Substitutions in a minibinder against a Hymenobacter BLUF domain-containing protein

The target is a BLUF domain-containing protein from Hymenobacter.

Target sequence: MYHIIYSSQAKKAMTLTTLVVLLMQARALNERQHVTGALVYGAGQFMQVMEGEEAVIKDLYERIVQDPRHHDVRKLAEGPIATRSFAQWAMAFGEVPADKFEVLCRVAEYQTPAQMADHLAVGRAVDERLLAKMKELVHMHAKG

Starting minibinder sequence: QKYPMSFDSEEIEELREFFRGPKGYRKEARRFLRELKEEDPDITEEELEEALRSFERFFFEFRRLFRKHGFDEEFFQ

This is the structural model for those sequences.
């Protein structure tokens, strides 16, 4: 089992629809490749943890570097792992404030996927976090 | 705490267009499959069908979740 953690700059500000589409695409691909992990968004940046078979993870990373939806891709950490930390998720999702994102980037080199999972508090279904954010914005419909 | 993503009425309408029946996601599903073929020219039709089923499952899971949490029929029309 192998992991890679990387960060990148989002090419455009993420809209709700582009985020949903991104998650659907990544989850479908990850299921096909038996990859698990998490995607974190904050401060116009992405951070992703990917877990799976070593050759698959390395190949996936090379393709991610070429993805036009982001730039300035930086590999923060990689290496063998004994077990998956995100086994239940083809792609868990978290959004964090900018200051927390900067902390995560600085320490990612020294953390395992398990430590990252604990830090992100991703024990809940990712879609509920997205829905909670959407509910905050739907106030515009309720107010008129 | 401030989250960096901000969603306005135009973004909500864009999302509604995406979830409004099968046409919304089909454009993105075709794009996804096209990109898979470009990355793997030897991909089989069976593999593409499996990838499409997975993509569609996540689409309907999102849609079900939104309905469960109070987005009404008008949101998806």
């Amino acid at each position: 089992m192998y992991h890679i953690i990387y960060s990148s700059q989002a090419k455009k500000a993420m809209t709700l629809t582009t985020l949903v589409v991104l998650l659907m695409q990544a989850r479908a691909l990850n299921e096909r490749q038996h990859v698990t992990g998490a995607l974190v968004y904050g401060a116009g940046q992405f951070m992703q943890v990917m877990e799976g078979e070593e050759a698959v993870i390395k190949d996936l990373y090379e393709r991610i570097v070429q993805d036009p939806r982001h730039h300035d891709v930086r590999k923060l950490a990689e290496g063998p792992i004994a077990t998956r930390s995100f086994a239940q998720w083809a792609m868990a999702f978290g959004e964090v404030p900018a200051d927390k994102f900067e902390v995560l980037c600085r320490v990612a080199e020294y953390q395992t996927p398990a430590q990252m999972a604990d830090h992100l508090a991703v024990g809940r279904a990712v879609d509920e976090r997205l829905l909670a954010k959407m509910k905050e914005l739907v106030h515009m419909h309720a107010k008129g | 705490q401030k989250y960096p993503m901000s969603f306005d009425s135009e973004e909500i309408e864009e999302l509604r267009e995406f979830f409004r029946g099968p046409k919304g996601y089909r454009k993105e599903a075709r794009r996804f499959l096209r990109e898979l073929k470009e990355e793997d020219p030897d991909i089989t039709e069976e593999e593409l069908e499996e990838a499409l089923r997975s993509f569609e499952r996540f689409f309907f899971e999102f849609r079900r979740l939104f309905r469960k949490h109070g987005f009404d029929e008008e949101f998806f029309q």

All structures and effects described here come from a computational model and remain plausible predictions, untested by measurement.

1. Pro4Lys is predicted to be neutral relative to the starting design. Pro4, in the binder's N-terminal loop, rests against target Glu95, whereas the lysine finds no lasting partner despite its complementary charge. The proline contact appears dispensable, and the starting design remains the current lead.

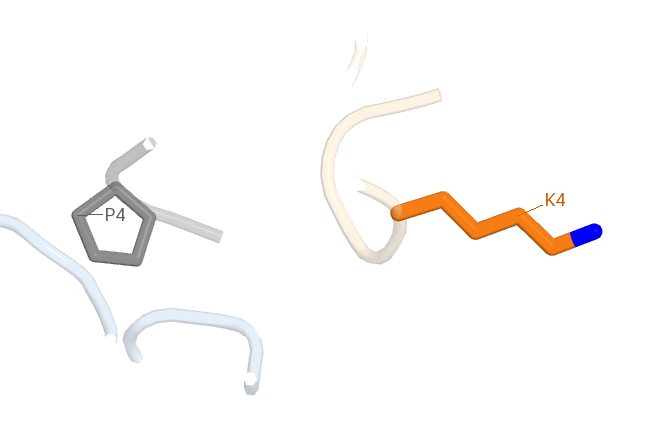
Pro4Lys, with the old binder overlaid on the new pose and no target residue near enough to draw; close-ups show old side chains in gray, new ones in orange and target residues in blue. The close-ups each come from a single predicted structure, whose polar contacts are dashed; a bond that most other predictions lack is treated as absent in the text.

2. With Glu28Ala, predicted affinity increases. This position in the binder's second helix lies against target Val21 both before and after the substitution. Alanine probably suits the nonpolar valine better because it keeps the contact without holding a carboxylate there, and it also favors helix formation. This candidate becomes the current lead.

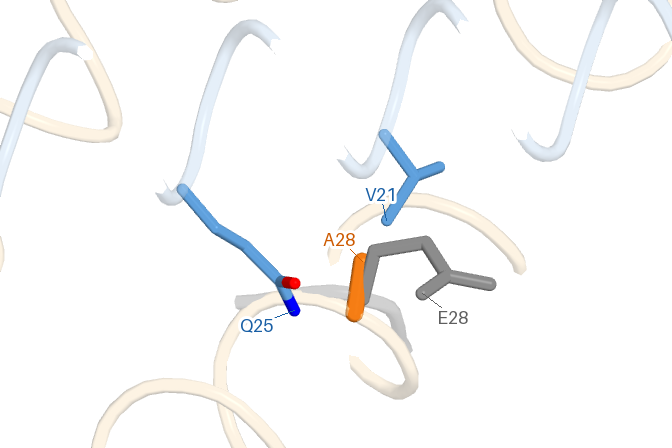
Glu28Ala beside target Val21 and Gln25.

3. Glu11Phe is expected to hurt severely. Glu11, in the binder's first helix, hydrogen-bonds to the backbone of target Leu16 at the start of a helix, where exposed amide groups welcome an acceptor. Phenylalanine cannot supply that bond, which may be why the model finds no reliable binding arrangement. The substitution is dropped.

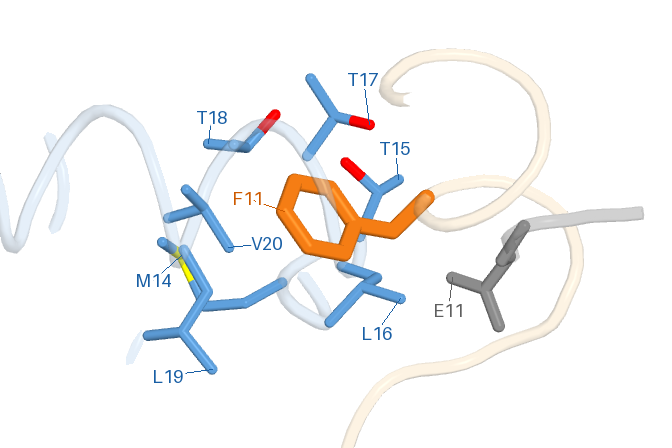
Glu11Phe overlaid on the earlier pose, near target Thr15, Leu16 and Thr17.

4. Together, Tyr3Met/Glu38Ala/Glu39Gln raise predicted affinity. In the binder's N-terminal loop, Met3 reaches target Val96, where Tyr3 has no persistent contact in the current lead. In the second helix, Ala38 grazes target Arg63, while Gln39 stays against that arginine and trades the glutamate's salt bridge for a backbone hydrogen bond. Binder Glu73 and Gln77 also gain contacts with target His139 and His141, respectively. The benefit cannot be assigned to any one substitution, and all three are carried forward in the current lead.

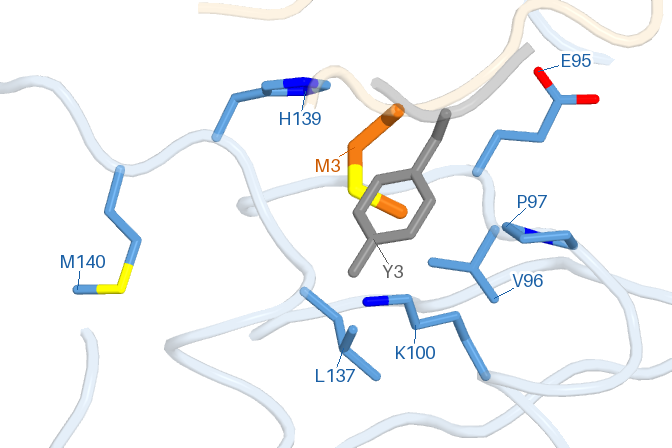
Tyr3Met near target Glu95, Val96, Pro97 and Lys100.

5. Predicted affinity is lower for Phe7Ile. Phe7, in the binder's N-terminal loop, lies across target Thr15, Leu16, Leu19 and Glu95, and isoleucine maintains none of these contacts. The binder repositions, losing among other contacts the hydrogen bond from its Ser6 to target Glu95. A shorter, branched side chain seems unable to cover the surface that the ring spans, so Phe7 stays.

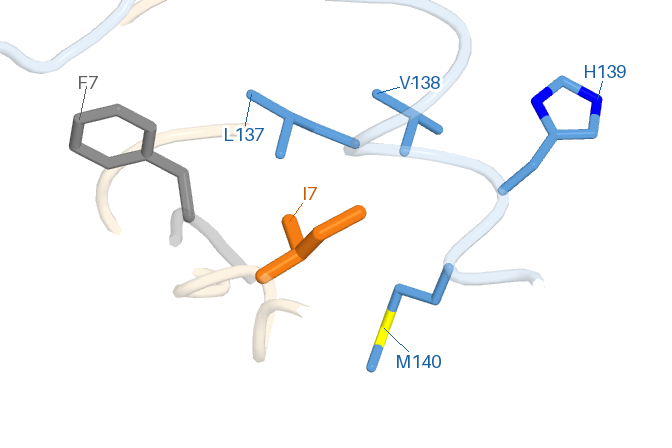
Phe7Ile, with the old binder overlaid on the new pose, near target Leu137, Val138, His139 and Met140.

6. Phe55His is computed to be strongly unfavorable. From the binder's third helix, Phe55 contacts target Met24, Gln25 and Ala28; with histidine, the complex cannot be modelled with confidence. The smaller, polar ring is probably a poor match for this largely nonpolar helix face. The current lead is unchanged.

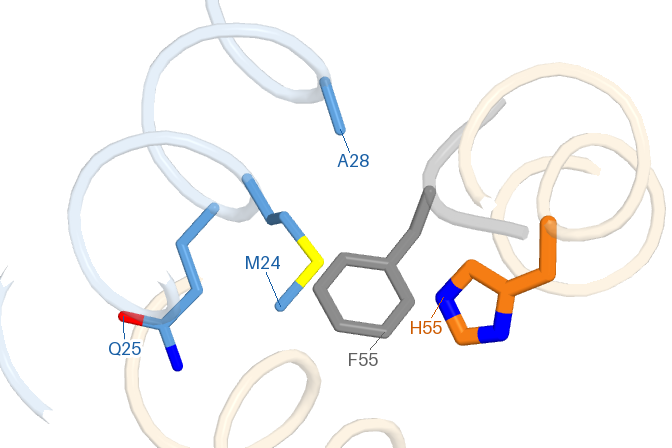
Phe55His overlaid on the earlier pose, facing target Met24, Gln25 and Ala28.

7. Ser54Thr lowers predicted affinity. Ser54, in the binder's third helix, hydrogen-bonds to target Glu31, whereas threonine sits against target Ala28 and Glu31 without that bond. The binder moves, and its Ser6, Phe7 and Phe71 lose contacts with target Glu95, Leu19 and Leu16, respectively. The branched side chain may be too bulky where the helices meet, and it is not retained.

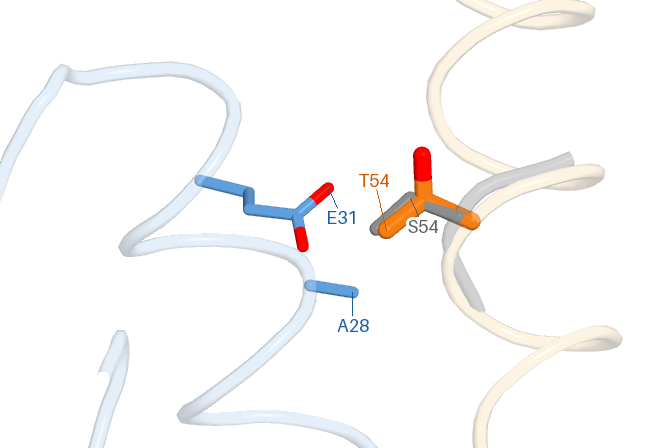
Ser54Thr, with the old binder overlaid on the new pose, beside target Ala28 and Glu31.

8. Phe18Tyr/Arg31Glu/Phe76Met leaves predicted affinity essentially unchanged. In the binder's first helix, Tyr18 keeps the contacts with target Thr17 and Val21 but loses Met24. In the second helix, Glu31 removes a positive charge near target Arg69 and only brushes target Val21 and Gln25. In the C-terminal loop, Met76 gives up the phenylalanine's contacts with target Leu23 and Phe93 and its backbone hydrogen bond to Arg27. Relief of charge repulsion may offset the lost packing, but the effects are not separated. None is adopted.

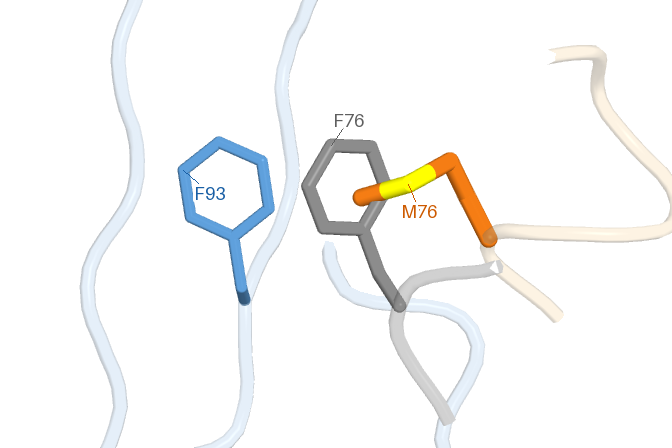
Phe76Met, with the old binder overlaid on the new pose, near target Phe93.

9. Phe18Asp is predicted to be highly deleterious. The ring of binder Phe18 covers target Thr17, Val21 and Met24, and the aspartate candidate yields no dependable complex. Since tyrosine is tolerated here in candidate 8, the likely problem is replacing a broad aromatic surface with a short, charged group on a hydrophobic patch. Phe18 is kept.

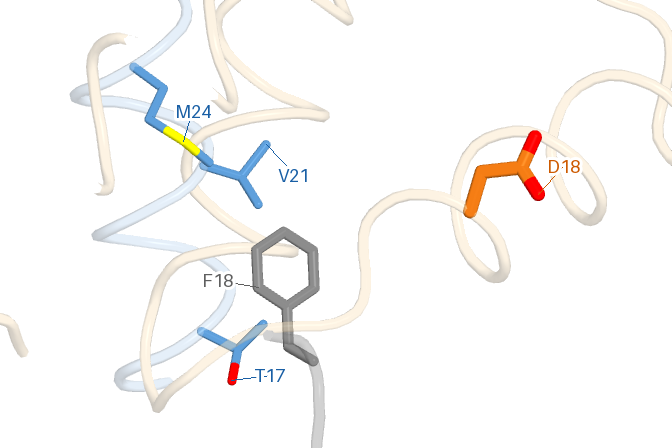
Phe18Asp overlaid on the earlier pose, facing target Thr17, Val21 and Met24.

10. Ser54Ala is expected to help. The binder gives up the serine's hydrogen bond to target Glu31, and the alanine methyl group settles against target Ala28. Binder Phe55 loses its own contact with that residue, and binder Arg31 no longer lies close to the like-charged target Arg69. Taken with the threonine result, this suggests that a small, helix-favoring side chain matters more here than the hydrogen bond. This candidate is now the current lead.

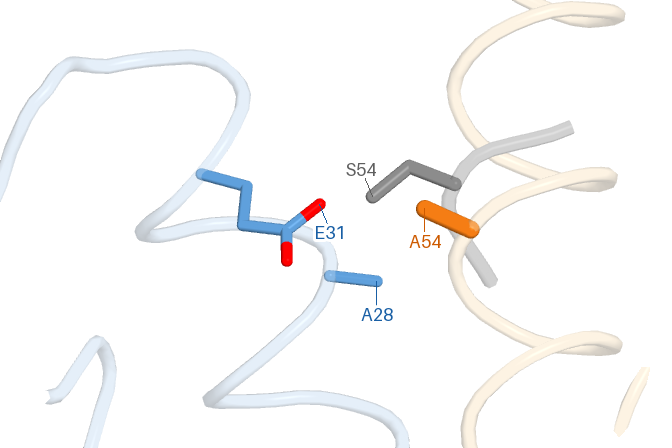
Ser54Ala beside target Ala28 and Glu31.

11. Predicted affinity decreases with Glu73Ile. Glu73, in the binder's C-terminal loop, lies against target His139, while isoleucine has no sustained contact. Nearby, binder Phe75 and Phe76 lose target Val20 and Leu16, respectively, and binder Arg31 again approaches target Arg69. The polar glutamate may help position the loop beside the histidine, and it is retained.

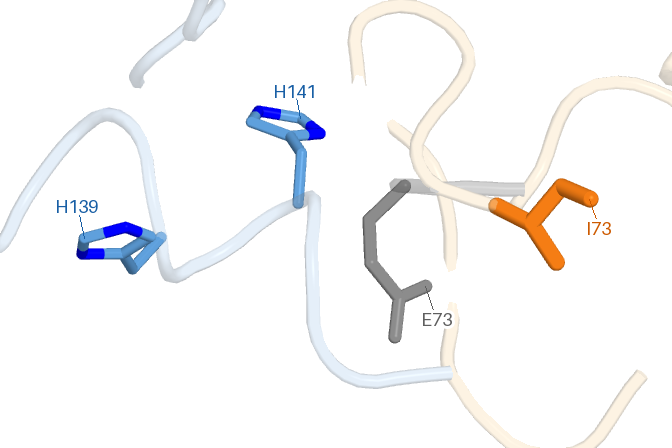
Glu73Ile near target His139 and His141.

12. Phe58Tyr/Lys68Ala/Glu74Asp is expected to hurt considerably. In the binder's third helix, Tyr58 preserves the contacts with target Met24, Arg27, Ala28 and Glu31 and adds a hydrogen bond to Glu31. Binder position 68 stays off the interface, and the shorter Asp74 loses a marginal loop contact with target His141. Elsewhere, binder Ser6 and Glu11 lose their hydrogen bonds to target Glu95 and Leu16. This candidate alone does not identify the substitution responsible, and the set is discarded.

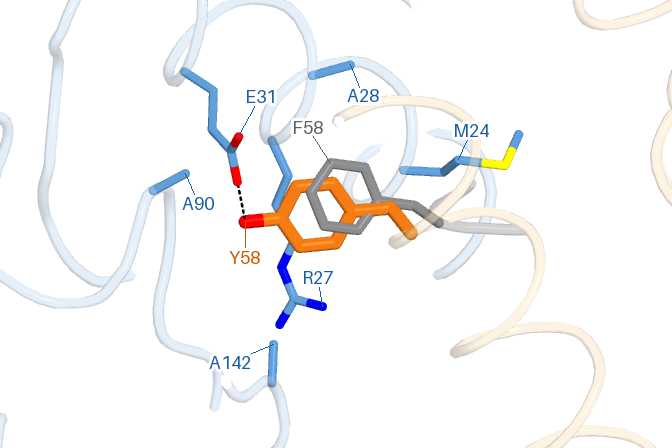
Phe58Tyr among target Met24, Arg27, Ala28 and Glu31.

13. With Phe58Tyr alone, predicted affinity is much lower. The tyrosine again keeps the ring's contacts and bonds to target Glu31, but binder Glu11 loses its bond to target Leu16, and binder Phe76 and Gln77 lose target Leu23 and His141, respectively. This substitution is thus sufficient for a loss like that of candidate 12. The local contacts do not explain it, although accommodating the hydroxyl may disturb the wider fit. Phe58 remains.

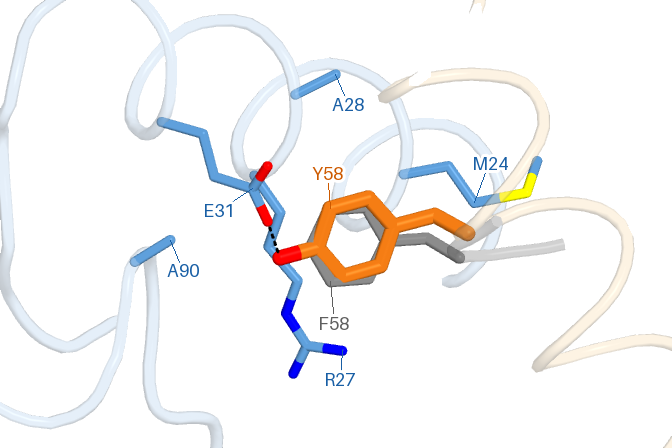
Phe58Tyr as a single substitution, with target Met24, Arg27, Ala28 and Glu31.

14. Glu56Lys is computed to be unfavorable. Neither side chain at this position in the binder's third helix engages the target, and the only contact lost is a distant one, between binder Phe76 and target Leu16. The contacts offer no clear explanation for the effect of this charge reversal, and the current lead stands.

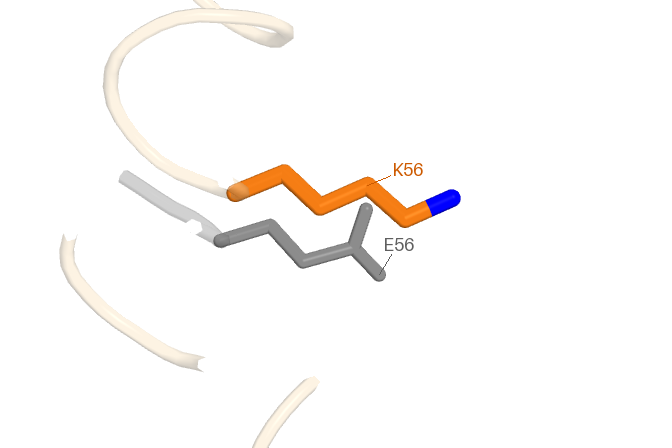
Glu56Lys, with no target residue near enough to draw.

15. For Phe7Leu, predicted affinity decreases sharply. Leucine in this binder loop still touches target Leu16 but no longer reaches Leu19 or Glu95. The binder changes position, and its Ser6 and Glu11 lose their hydrogen bonds to the target. As with isoleucine, hydrophobicity alone appears insufficient, and the ring's size and flat shape probably anchor the loop. Leucine is not adopted.

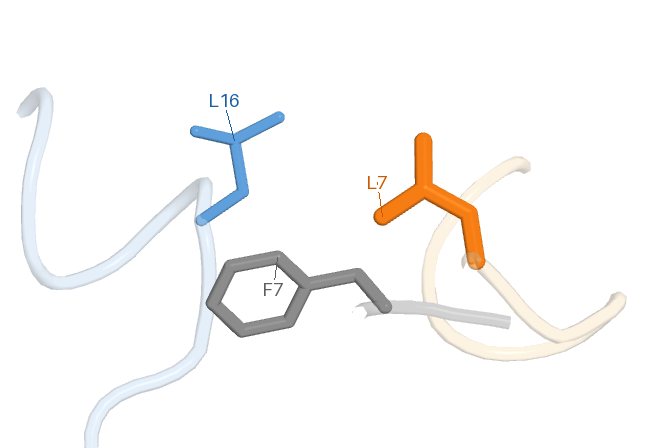
Phe7Leu, with the old binder overlaid on the new pose, beside target Leu16.

16. Leu36Glu/Phe55Ile/Glu74Thr is predicted to be strongly deleterious. In the current lead, Leu36 of the second helix lightly touches target Leu29 and Arg32, Phe55 lies against target Met24 and Gln25, and Glu74 skims target His141. The candidate cannot be placed reliably on the target. Loss of Phe55 is a plausible cause given the histidine result, but the other substitutions may contribute, including any effect of Leu36Glu on the binder's fold. All three are dropped.

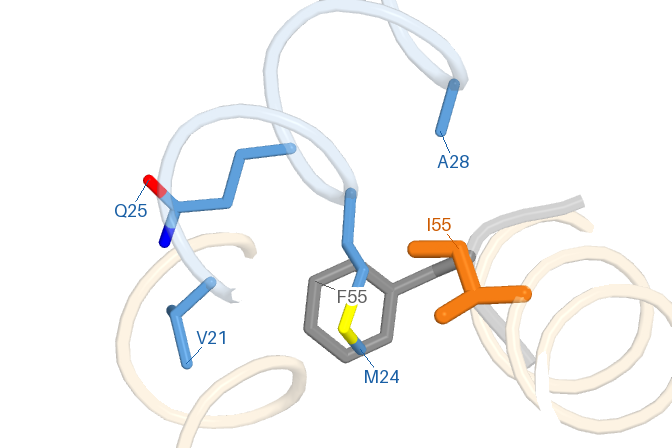
Phe55Ile overlaid on the earlier pose, near target Val21, Met24, Gln25 and Ala28.

17. Glu11Ile/Phe62Met/Glu73Gly greatly reduces predicted affinity. The binder loses the carboxylate that bonds to the target Leu16 backbone, the third-helix ring that covers target Val20, Leu23 and Met24, and the loop side chain that meets target His139. No credible bound arrangement emerges. Earlier substitutions at positions 11 and 73 are each unfavorable alone, so the loss cannot be attributed specifically to Phe62Met. The set is not carried forward.

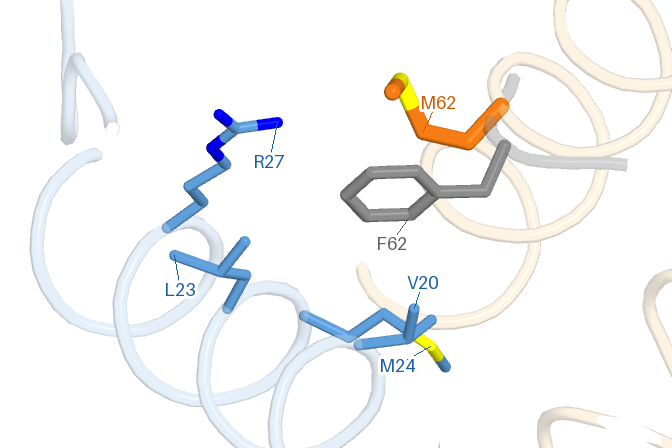
Phe62Met overlaid on the earlier pose, facing target Val20, Leu23, Met24 and Arg27.

The best design overall is candidate 10, which carries Tyr3Met/Glu28Ala/Glu38Ala/Glu39Gln/Ser54Ala. Its predicted affinity is far higher than that of the starting design, and its interface is modelled with confidence.

Final sequence: QKMPMSFDSEEIEELREFFRGPKGYRKAARRFLRELKAQDPDITEEELEEALRAFERFFFEFRRLFRKHGFDEEFFQ

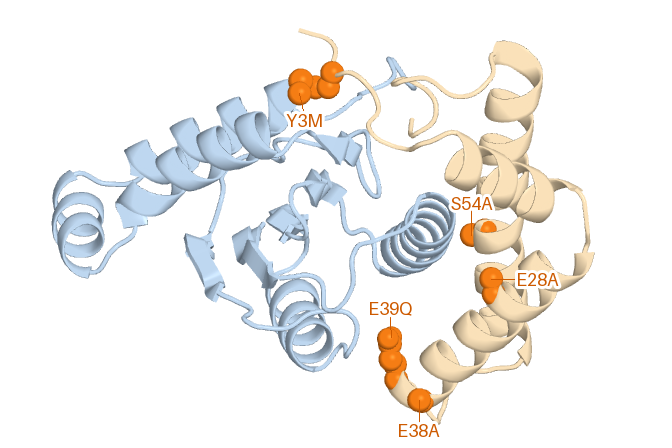
The final complex, with the target in pale blue, the binder in pale orange and side chains that differ from the start as orange spheres.

The predictions favor a binder that covers the target helix from Leu16 to Arg32 with aromatic rings, centered on Met24. Phenylalanine is preferred at binder position 7, against target Leu16 and Leu19, and at positions 55 and 58, around target Met24. Position 18 appears to need a ring over target Thr17 and Val21, with tyrosine tolerated in combination. Binder Phe62 also lies on this patch, although it is never tested alone. Between the rings, alanine is favored at binder positions 28 and 54, facing target Val21 and Ala28.

At the edges, the predictions favor glutamate at binder position 11, for the target Leu16 backbone, and at position 73, beside target His139. Binder Asp40 and Glu47 form salt bridges with target Arg32, as binder Arg57 does with target Glu31, but their contributions are untested. Binder Met3, which ends up against target Pro97 and Lys100, is supported only as a set with Ala38 and Gln39.

The predictions argue against aliphatic replacements for binder Phe7, a short acid at position 18, a polar ring at 55, threonine at 54, hydrophobic residues at 11 or 73 and lysine at 56. They also disfavor tyrosine at binder position 58, where a new hydrogen bond does not make up for what is lost elsewhere.